The target was a protein from the leotiomyceta fungi, annotated as D-arabinitol, or possibly one domain of it. All structures and outcomes here were computed, and none was measured experimentally.

Target sequence: MPNITAHYANVADPDSVDDAIANIISKHGRIDNLVTSAGFTGNFDAISYPHDRIQRLWGVVVDGTYLFATRVARHLIERQAAGNMVPIGNMSGSIVNIPQPQAPYNAAKAAVSHLAASLALEWARHRIRVNCISPGYILTALASKILDENPDLRKKWTSLIPVGSMGVPEDLMGPITFLLSNASRYVTGANLRVDGGYTLT

Starting binder: DDDDEEEEQERLRKELEEMAKEMARLLKKLDGGVNDDGKPKVIAVVRFYESKVKGEAEAVPVPVEVPPKPPS

The predicted pose of the binder on its target:
Amino acid sequence: MPNITAHYANVADPDSVDDAIANIISKHGRIDNLVTSAGFTGNFDAISYPHDRIQRLWGVVVDGTYLFATRVARHLIERQAAGNMVPIGNMSGSIVNIPQPQAPYNAAKAAVSHLAASLALEWARHRIRVNCISPGYILTALASKILDENPDLRKKWTSLIPVGSMGVPEDLMGPITFLLSNASRYVTGANLRVDGGYTLT
Amino acid sequence: DDDDEEEEQERLRKELEEMAKEMARLLKKLDGGVNDDGKPKVIAVVRFYESKVKGEAEAVPVPVEVPPKPPS
């Protein structure tokens, strides 16, 4: 059975990232694969978006991905070991959602997918693959609670999804697992949309 | 407010646990869940947060998408 270990990490401080990685290695002896995810809420007109919120958003989403990916890559390279990384992006990195003003979030998610492509190129010679998954509307527990309180919003969000329903968290597990497995050994630098076709229309 | 944060943290933890279980099941089916050296894969699944005070955790909730495109 593969050893899957789950962590929350404070990405505001690079030393905290180093400590988290050291703790994983201490407990499990190694890291072979990495999945990173981050989320952030808040919609503000661009001209009045609170600067400290933008800094937090970018630091969590972009810096966090960079810090963990580079530290795990260093570990893999020092071990001369192959590895796979799957940063979780979002469909908002590829399209501009309307009507909400979410420019910093969109920029951050575009950066995640492009960072993945850049690192994939740089680390190919080290047998490290990096592939971004960009989910669409996924009915998480939080989203379900919000939408239970707002059924008109649920109908609005669902109406433009070509497959006719929102995804559930289980819909991401196959794609993630494929990218972590030997079945995807020739796939690197990808940005895989898992959005029920939402971004096609 | 504090209750909403605790609910969100619990929700995020459960989501991560379910994700880990499904990933392990699928990896075993896809390639046995092992590295080239025959040892079990070690997979770190990391969800980021940022705390204003070192040692404190703050959940970073998933953004709520707003309504779809207007009809043409």

The 72-residue minibinder slotted its first strand between two target strands, pairing backbones along target N3 to V11 and D32 to S37. Its helix lay against target M173 to S181, and its F48 sat among target V60, G64, T65 and F68. Residues below are the binder's unless marked as the target's.

## Mutant 1: V45E, V46K, S51Y

V45 and V46 paired with the target strands and touched target V35 and F68, respectively, while S51 grazed target N10. Predicted affinity was lower. The mutant could not be placed reliably, perhaps because charges suited this hydrophobic stretch poorly.

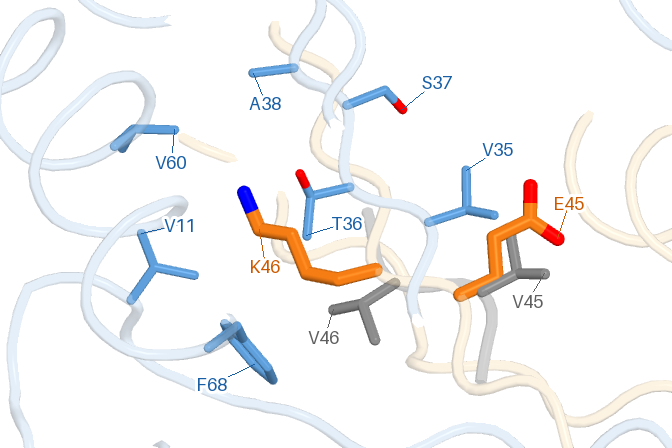
V46K and V45E near target V35, S37 and F68, with old side chains gray, new ones orange and target residues blue. Each close-up shows one of several predicted models, with close polar atoms joined by dashes; some don't hold up in repeat predictions, and the text doesn't count them.

## Mutant 2: L16M, P68F

Helix residue L16 touched target A6, and P68 in the tail lay against target W157 and L160. Predicted binding was essentially unchanged. In a shifted pose, M16 added target Y8 and F68 met target L147, L153 and W157, apparently trading comparable hydrophobic contacts.

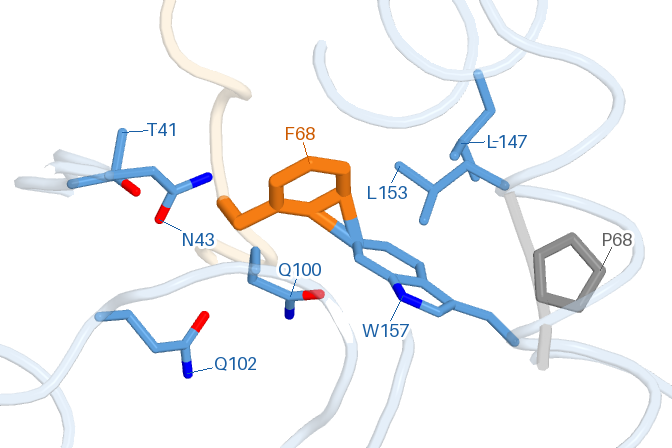
P68F near target L147, L153 and W157, with the old binder overlaid on the new pose.

## Mutant 3: L26Q, E58K

L26 on the helix touched target M173 and T177, while E58 on the second strand had no stable partner. The edits were predicted to strengthen binding, and both entered the running best. Q26 kept target T177, and K58 brushed target A9 and V11. The pose shifted and F48 gained a backbone hydrogen bond to target G39, so repositioning may have mattered more than either side chain's contacts.

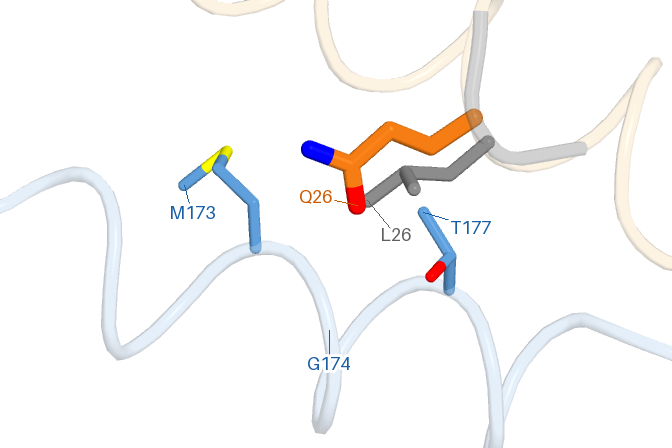
L26Q beside target M173, G174 and T177.

## Mutant 4: R47L, E56S, A59Y

R47 touched target S37 and A38, E56 had no lasting contact, and A59 paired with target A9 while touching target F68. The calculation showed no preference. L47 kept target S37, S56 stayed free, and Y59 only grazed target Y8 and A9. New packing by V46 and F48 may have offset the lost pairing.

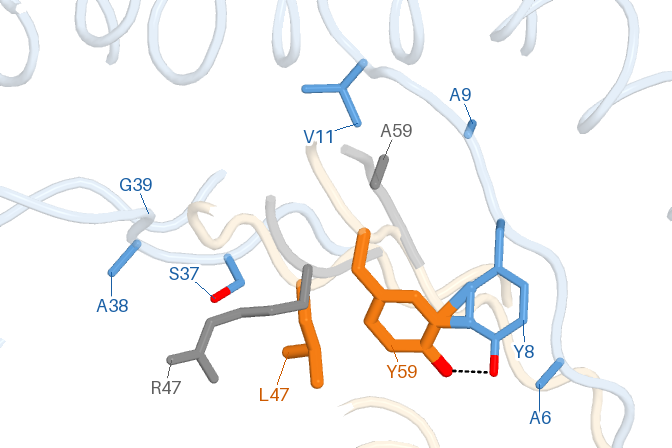
A59Y and R47L near target Y8, A9 and S37.

## Mutant 5: M19L, L27E, Y49V

On the helix, M19 touched target M173 and L27 touched target L180 and S181. On the first strand, Y49 met target Y8. A large predicted loss followed. The pose moved, L19 kept its partner, E27 lost target L180, and V49 skimmed target F40 and V60. A charge on the helix's hydrophobic face was a plausible cost, as was removing the tyrosine.

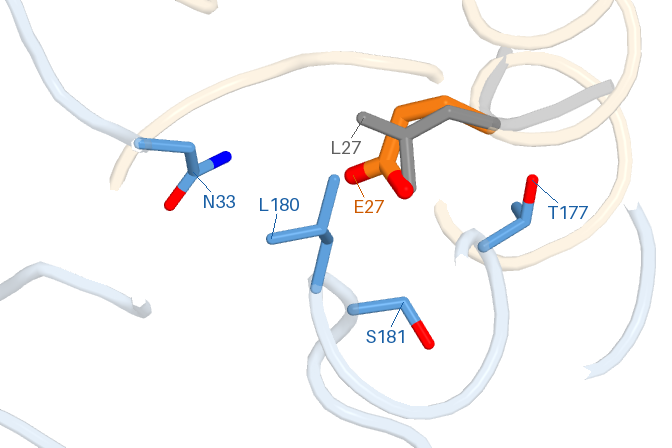
L27E beside target T177, L180 and S181.

## Mutant 6: A44L, F48L, A57P

A44 made only backbone bonds, to target N33 and V35. F48 contacted a patch including target V11, V60 and F68, while A57 paired with target V11 and touched target V60. The calculation strongly favored this mutant, which became the running best.

L44 added packing against target I31 and L34, and L48 retained target A38, G64 and F68. P57 kept its pairing and packed against target V11, A12 and V60. Better distributed hydrophobic packing on intact strand pairing probably helped, though no edit was tested alone.

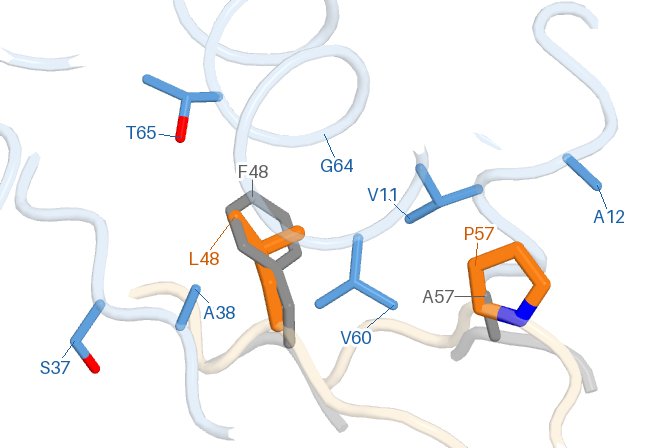
F48L and A57P among target V11, A12, A38, V60 and G64.

## Mutant 7: P57F, V60M

P57 lay against target V11, A12 and V60, and the binder's own V60 touched target Y8. Predicted affinity held level. F57 kept its backbone bond but exchanged packing on target V11 for target R56, and M60 kept its partner. Both sites seemed to have room for larger hydrophobic groups.

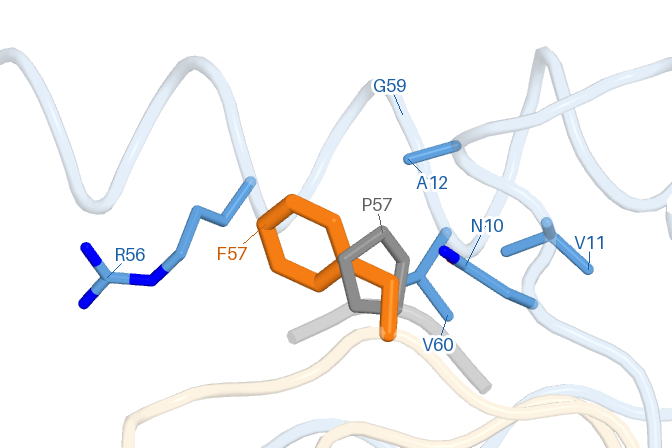
P57F near target V11, A12, R56 and V60.

## Mutant 8: N35H, E65L

Loop residue N35 hydrogen-bonded to target D32, and E65, ending the second strand, to target H28. This pair was predicted to weaken binding. H35 still touched target D32 but bonded to the backbone of target A82 instead, while L65 found no steady partner. Losing the original polar pairings was the likely cost.

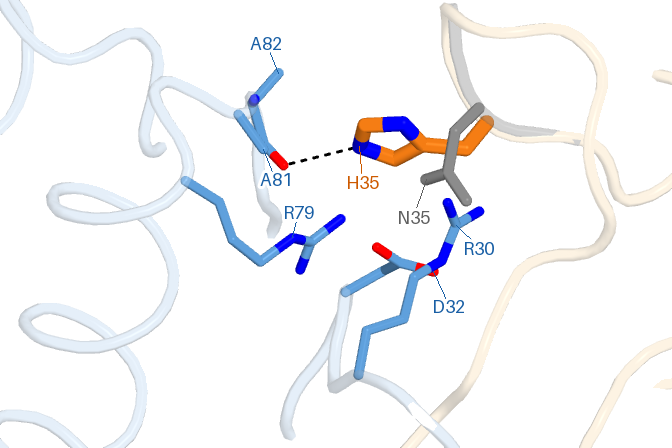
N35H near target D32 and A82.

## Mutant 9: M23L, V46Y, P63W

M23 touched target V35, M173, I176 and T177, V46 touched target T36 and F68, and P63 touched target I24 and H28. The mutant was disfavored by the calculation. L23 kept only target M173 and I176, Y46 added a hydrogen bond to target T36, and W63 reached target N3, T5 and R30. However, L48 lost target F68 and P61 lost target I24, suggesting that the large rings displaced their neighbors.

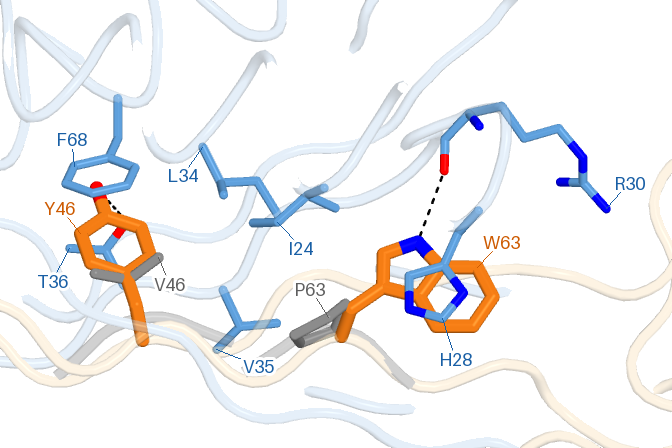
V46Y and P63W among target I24, H28, T36 and F68.

## Mutant 10: K21L, P63F

Helix residue K21 rested on target I4, and P63 on target I24 and H28. Predicted affinity was far lower. L21 moved to target P2, while F63 kept its partners and paired with target T5. Elsewhere, K41 lost target D32 and L180, and M23 lost target I176. Bulk at 63 may again have disturbed the fit, though K21L could also have contributed.

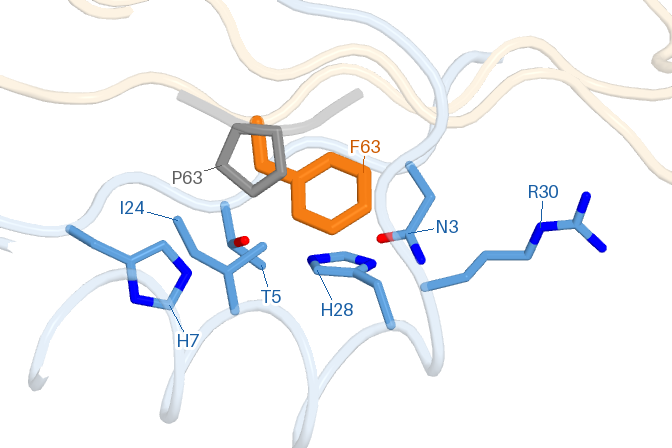
P63F near target T5, I24 and H28.

## Mutant 11: Y49V, V60H

Y49 now only grazed target G39 and V60, while binder V60 touched target Y8. The result was a large predicted loss. The pose shifted, V49 touched target Y8 and paired with target A9, and H60 had no stable contact. Both mutants carrying Y49V had moved and fared badly, hinting that valine there altered strand placement, but the edit was never isolated.

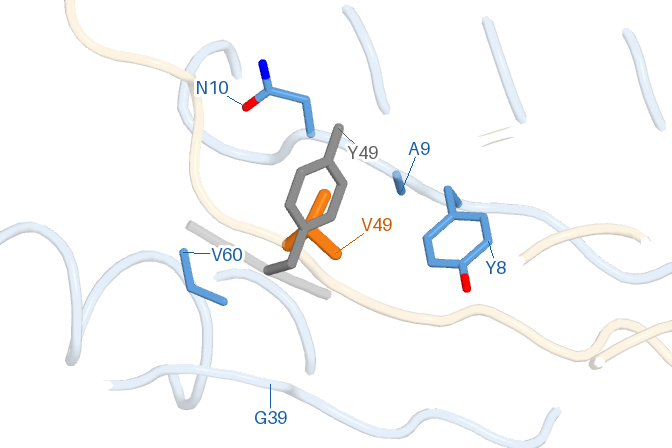
Y49V near target Y8, A9, G39 and V60.

## Mutant 12: M23I, P63A

M23 lay among target V35, M173, I176 and T177, and P63 against target I24 and H28. Predicted affinity was higher, and both edits joined the running best. I23 touched only target I176, while A63 touched target H28 and paired with target T5. The aromatics at 63 had made that backbone bond too, so alanine may have allowed it without crowding. Its share could not be separated from that of M23I.

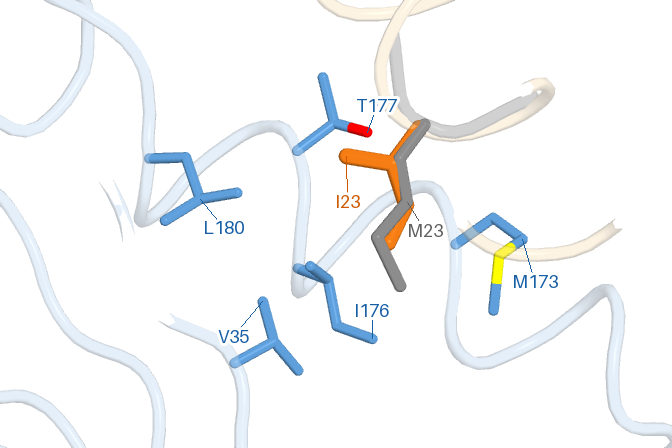
M23I among target V35, M173, I176 and T177.

## Mutant 13: E17M, R47K

E17 on the helix touched target I4, and R47 hydrogen-bonded to target S37. There was no clear predicted gain or loss. M17 kept its contact and K47 simply packed against target S37, suggesting that the arginine's bond was dispensable.

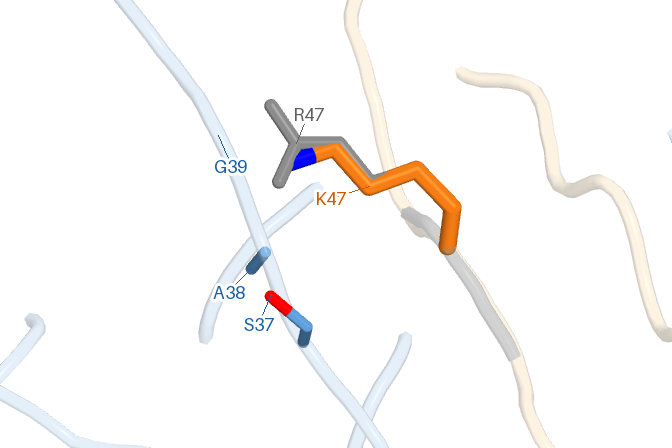
R47K beside target S37, A38 and G39.

## Mutant 14: D37F, A59E

Loop residue D37 formed a salt bridge with target R30, while A59 paired with target A9 and touched target F68. The calculation strongly disfavored the edits. F37 touched target A81 in place of the bridge. E59 kept its pairing but traded target F68 for target V11, to which P57 lost its backbone bond. The missing bridge, a charge beside a hydrophobic patch, or both could have been responsible.

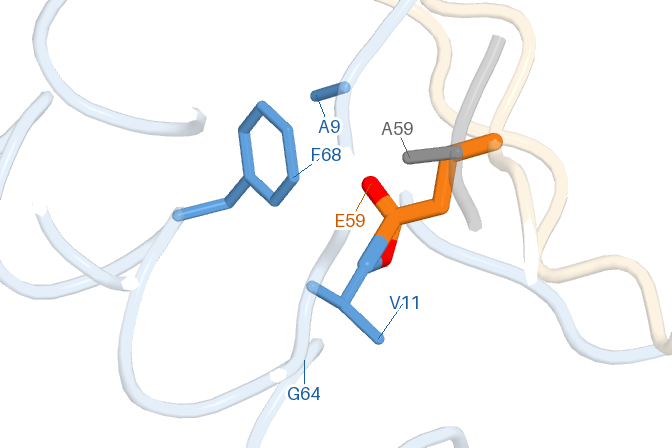
A59E near target A9, V11 and F68.

## Mutant 15: A20P, D36Y, I43V

A20 grazed target I4, D36 formed a salt bridge with target R127, and I43 touched target N33. Binding was predicted to weaken. P20 and V43 kept those contacts, while Y36 gave up the bridge and lay against target A82. The lost charge pair and a proline within the helix were both plausible causes.

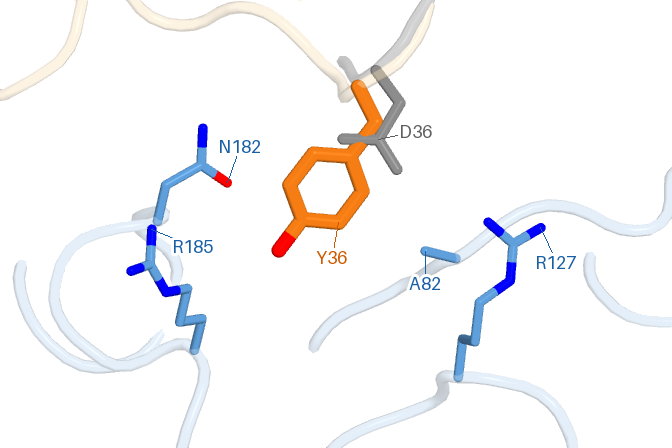
D36Y near target A82 and R127.

## Mutant 16: M19F, V45L

M19 touched target M173, and V45 touched target V35. Predicted affinity stayed about the same. F19 added target I176 and L45 kept its partner, but V46 lost target T36 and L48 lost target T65, possibly cancelling any benefit.

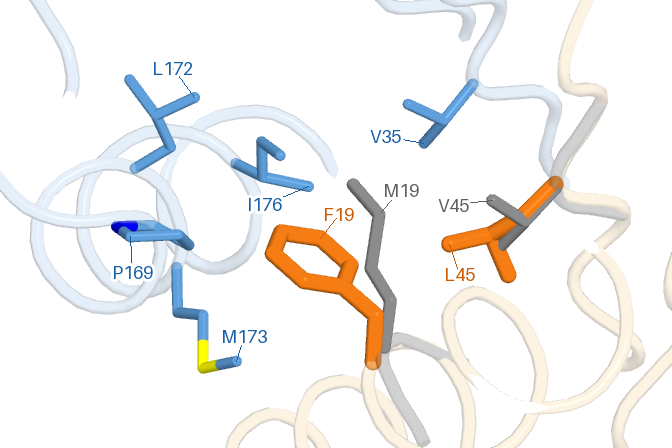
M19F and V45L near target V35, M173 and I176.

## Mutant 17: I23L, Q26L

I23 rested on target I176, and Q26 on target T177. The calculation was indifferent to the change. Both leucines kept those contacts and added target M173, which apparently offered little. This also cast doubt on glutamine alone explaining the predicted gain in mutant 3.

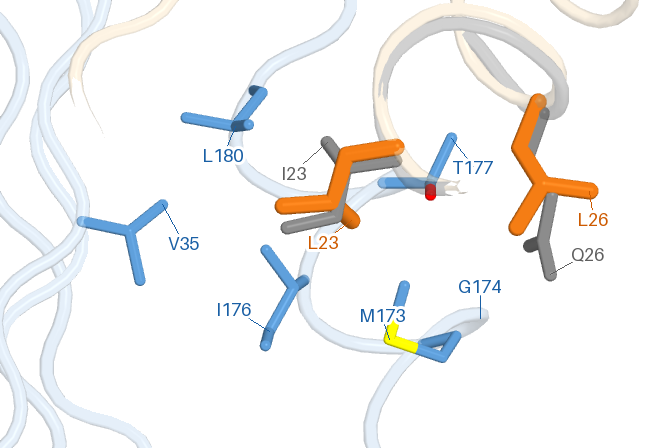
I23L and Q26L against target M173, I176 and T177.

## Mutant 18: Q26E, V42T

Q26 touched target T177, while V42 paired with target D32 and N33 and touched target H28, R30 and I31. Predicted binding hardly moved. All those contacts persisted, probably because each replacement closely matched the old shape.

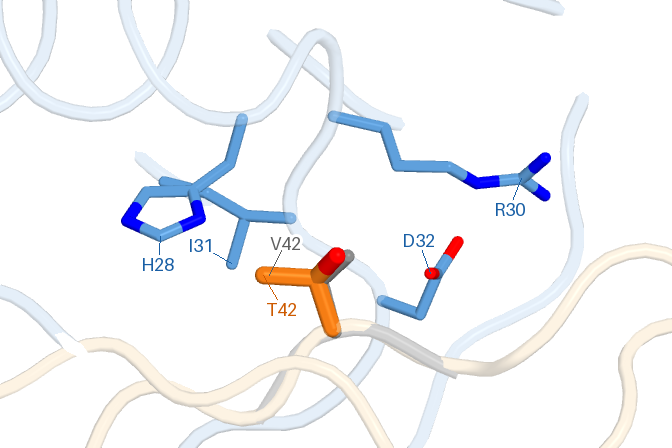
V42T beside target H28, R30, I31 and D32.

## The final design

Mutant 12 was the overall best, carrying M23I, L26Q, A44L, F48L, A57P, E58K and P63A. The calculation strongly favored it over the start, and its interface was modelled with confidence.

Final binder: DDDDEEEEQERLRKELEEMAKEIARQLKKLDGGVNDDGKPKVILVVRLYESKVKGEPKAVPVAVEVPPKPPS

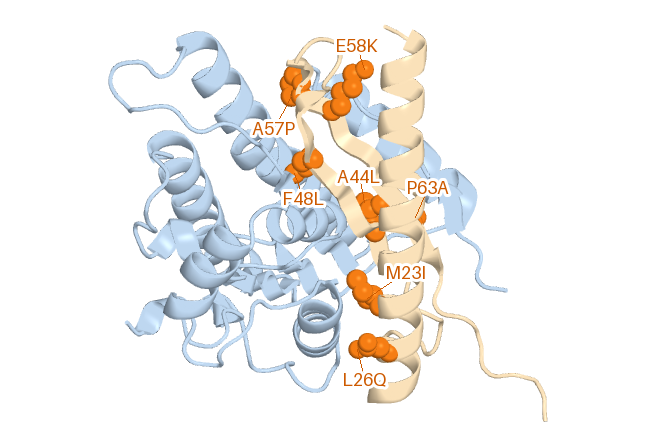
The final complex, with the target pale blue, the binder pale orange and side chains that differ from the start as orange spheres.

## What this target wants

The predictions favored a binder that completed the target's sheet. V42, L44, V46 and L48 paired along target D32 to G39, while P57, A59, P61, A63 and E65 paired along target V11 back to N3. The preferred side chains were moderately sized and hydrophobic at 44, 46 and 48, proline or phenylalanine at 57, uncharged at 59 and small at 63.

On the helix, the favored designs set hydrophobic residues at 23, 27 and 30 against target I176 to S181. They also kept salt bridges from D36 to target R127 and D37 to target R30, and hydrogen bonds from N35 to target D32 and E65 to target H28. Positions 26 and 47 tolerated varied chemistry.

The predictions disfavored mutants with charges at 27, 45, 46 or 59, aromatics at 46 or 63, valine at 49, proline within the helix, or broken polar pairings. Because edits came in groups, these preferences remained inferences, and extra contacts alone did not reliably raise predicted affinity.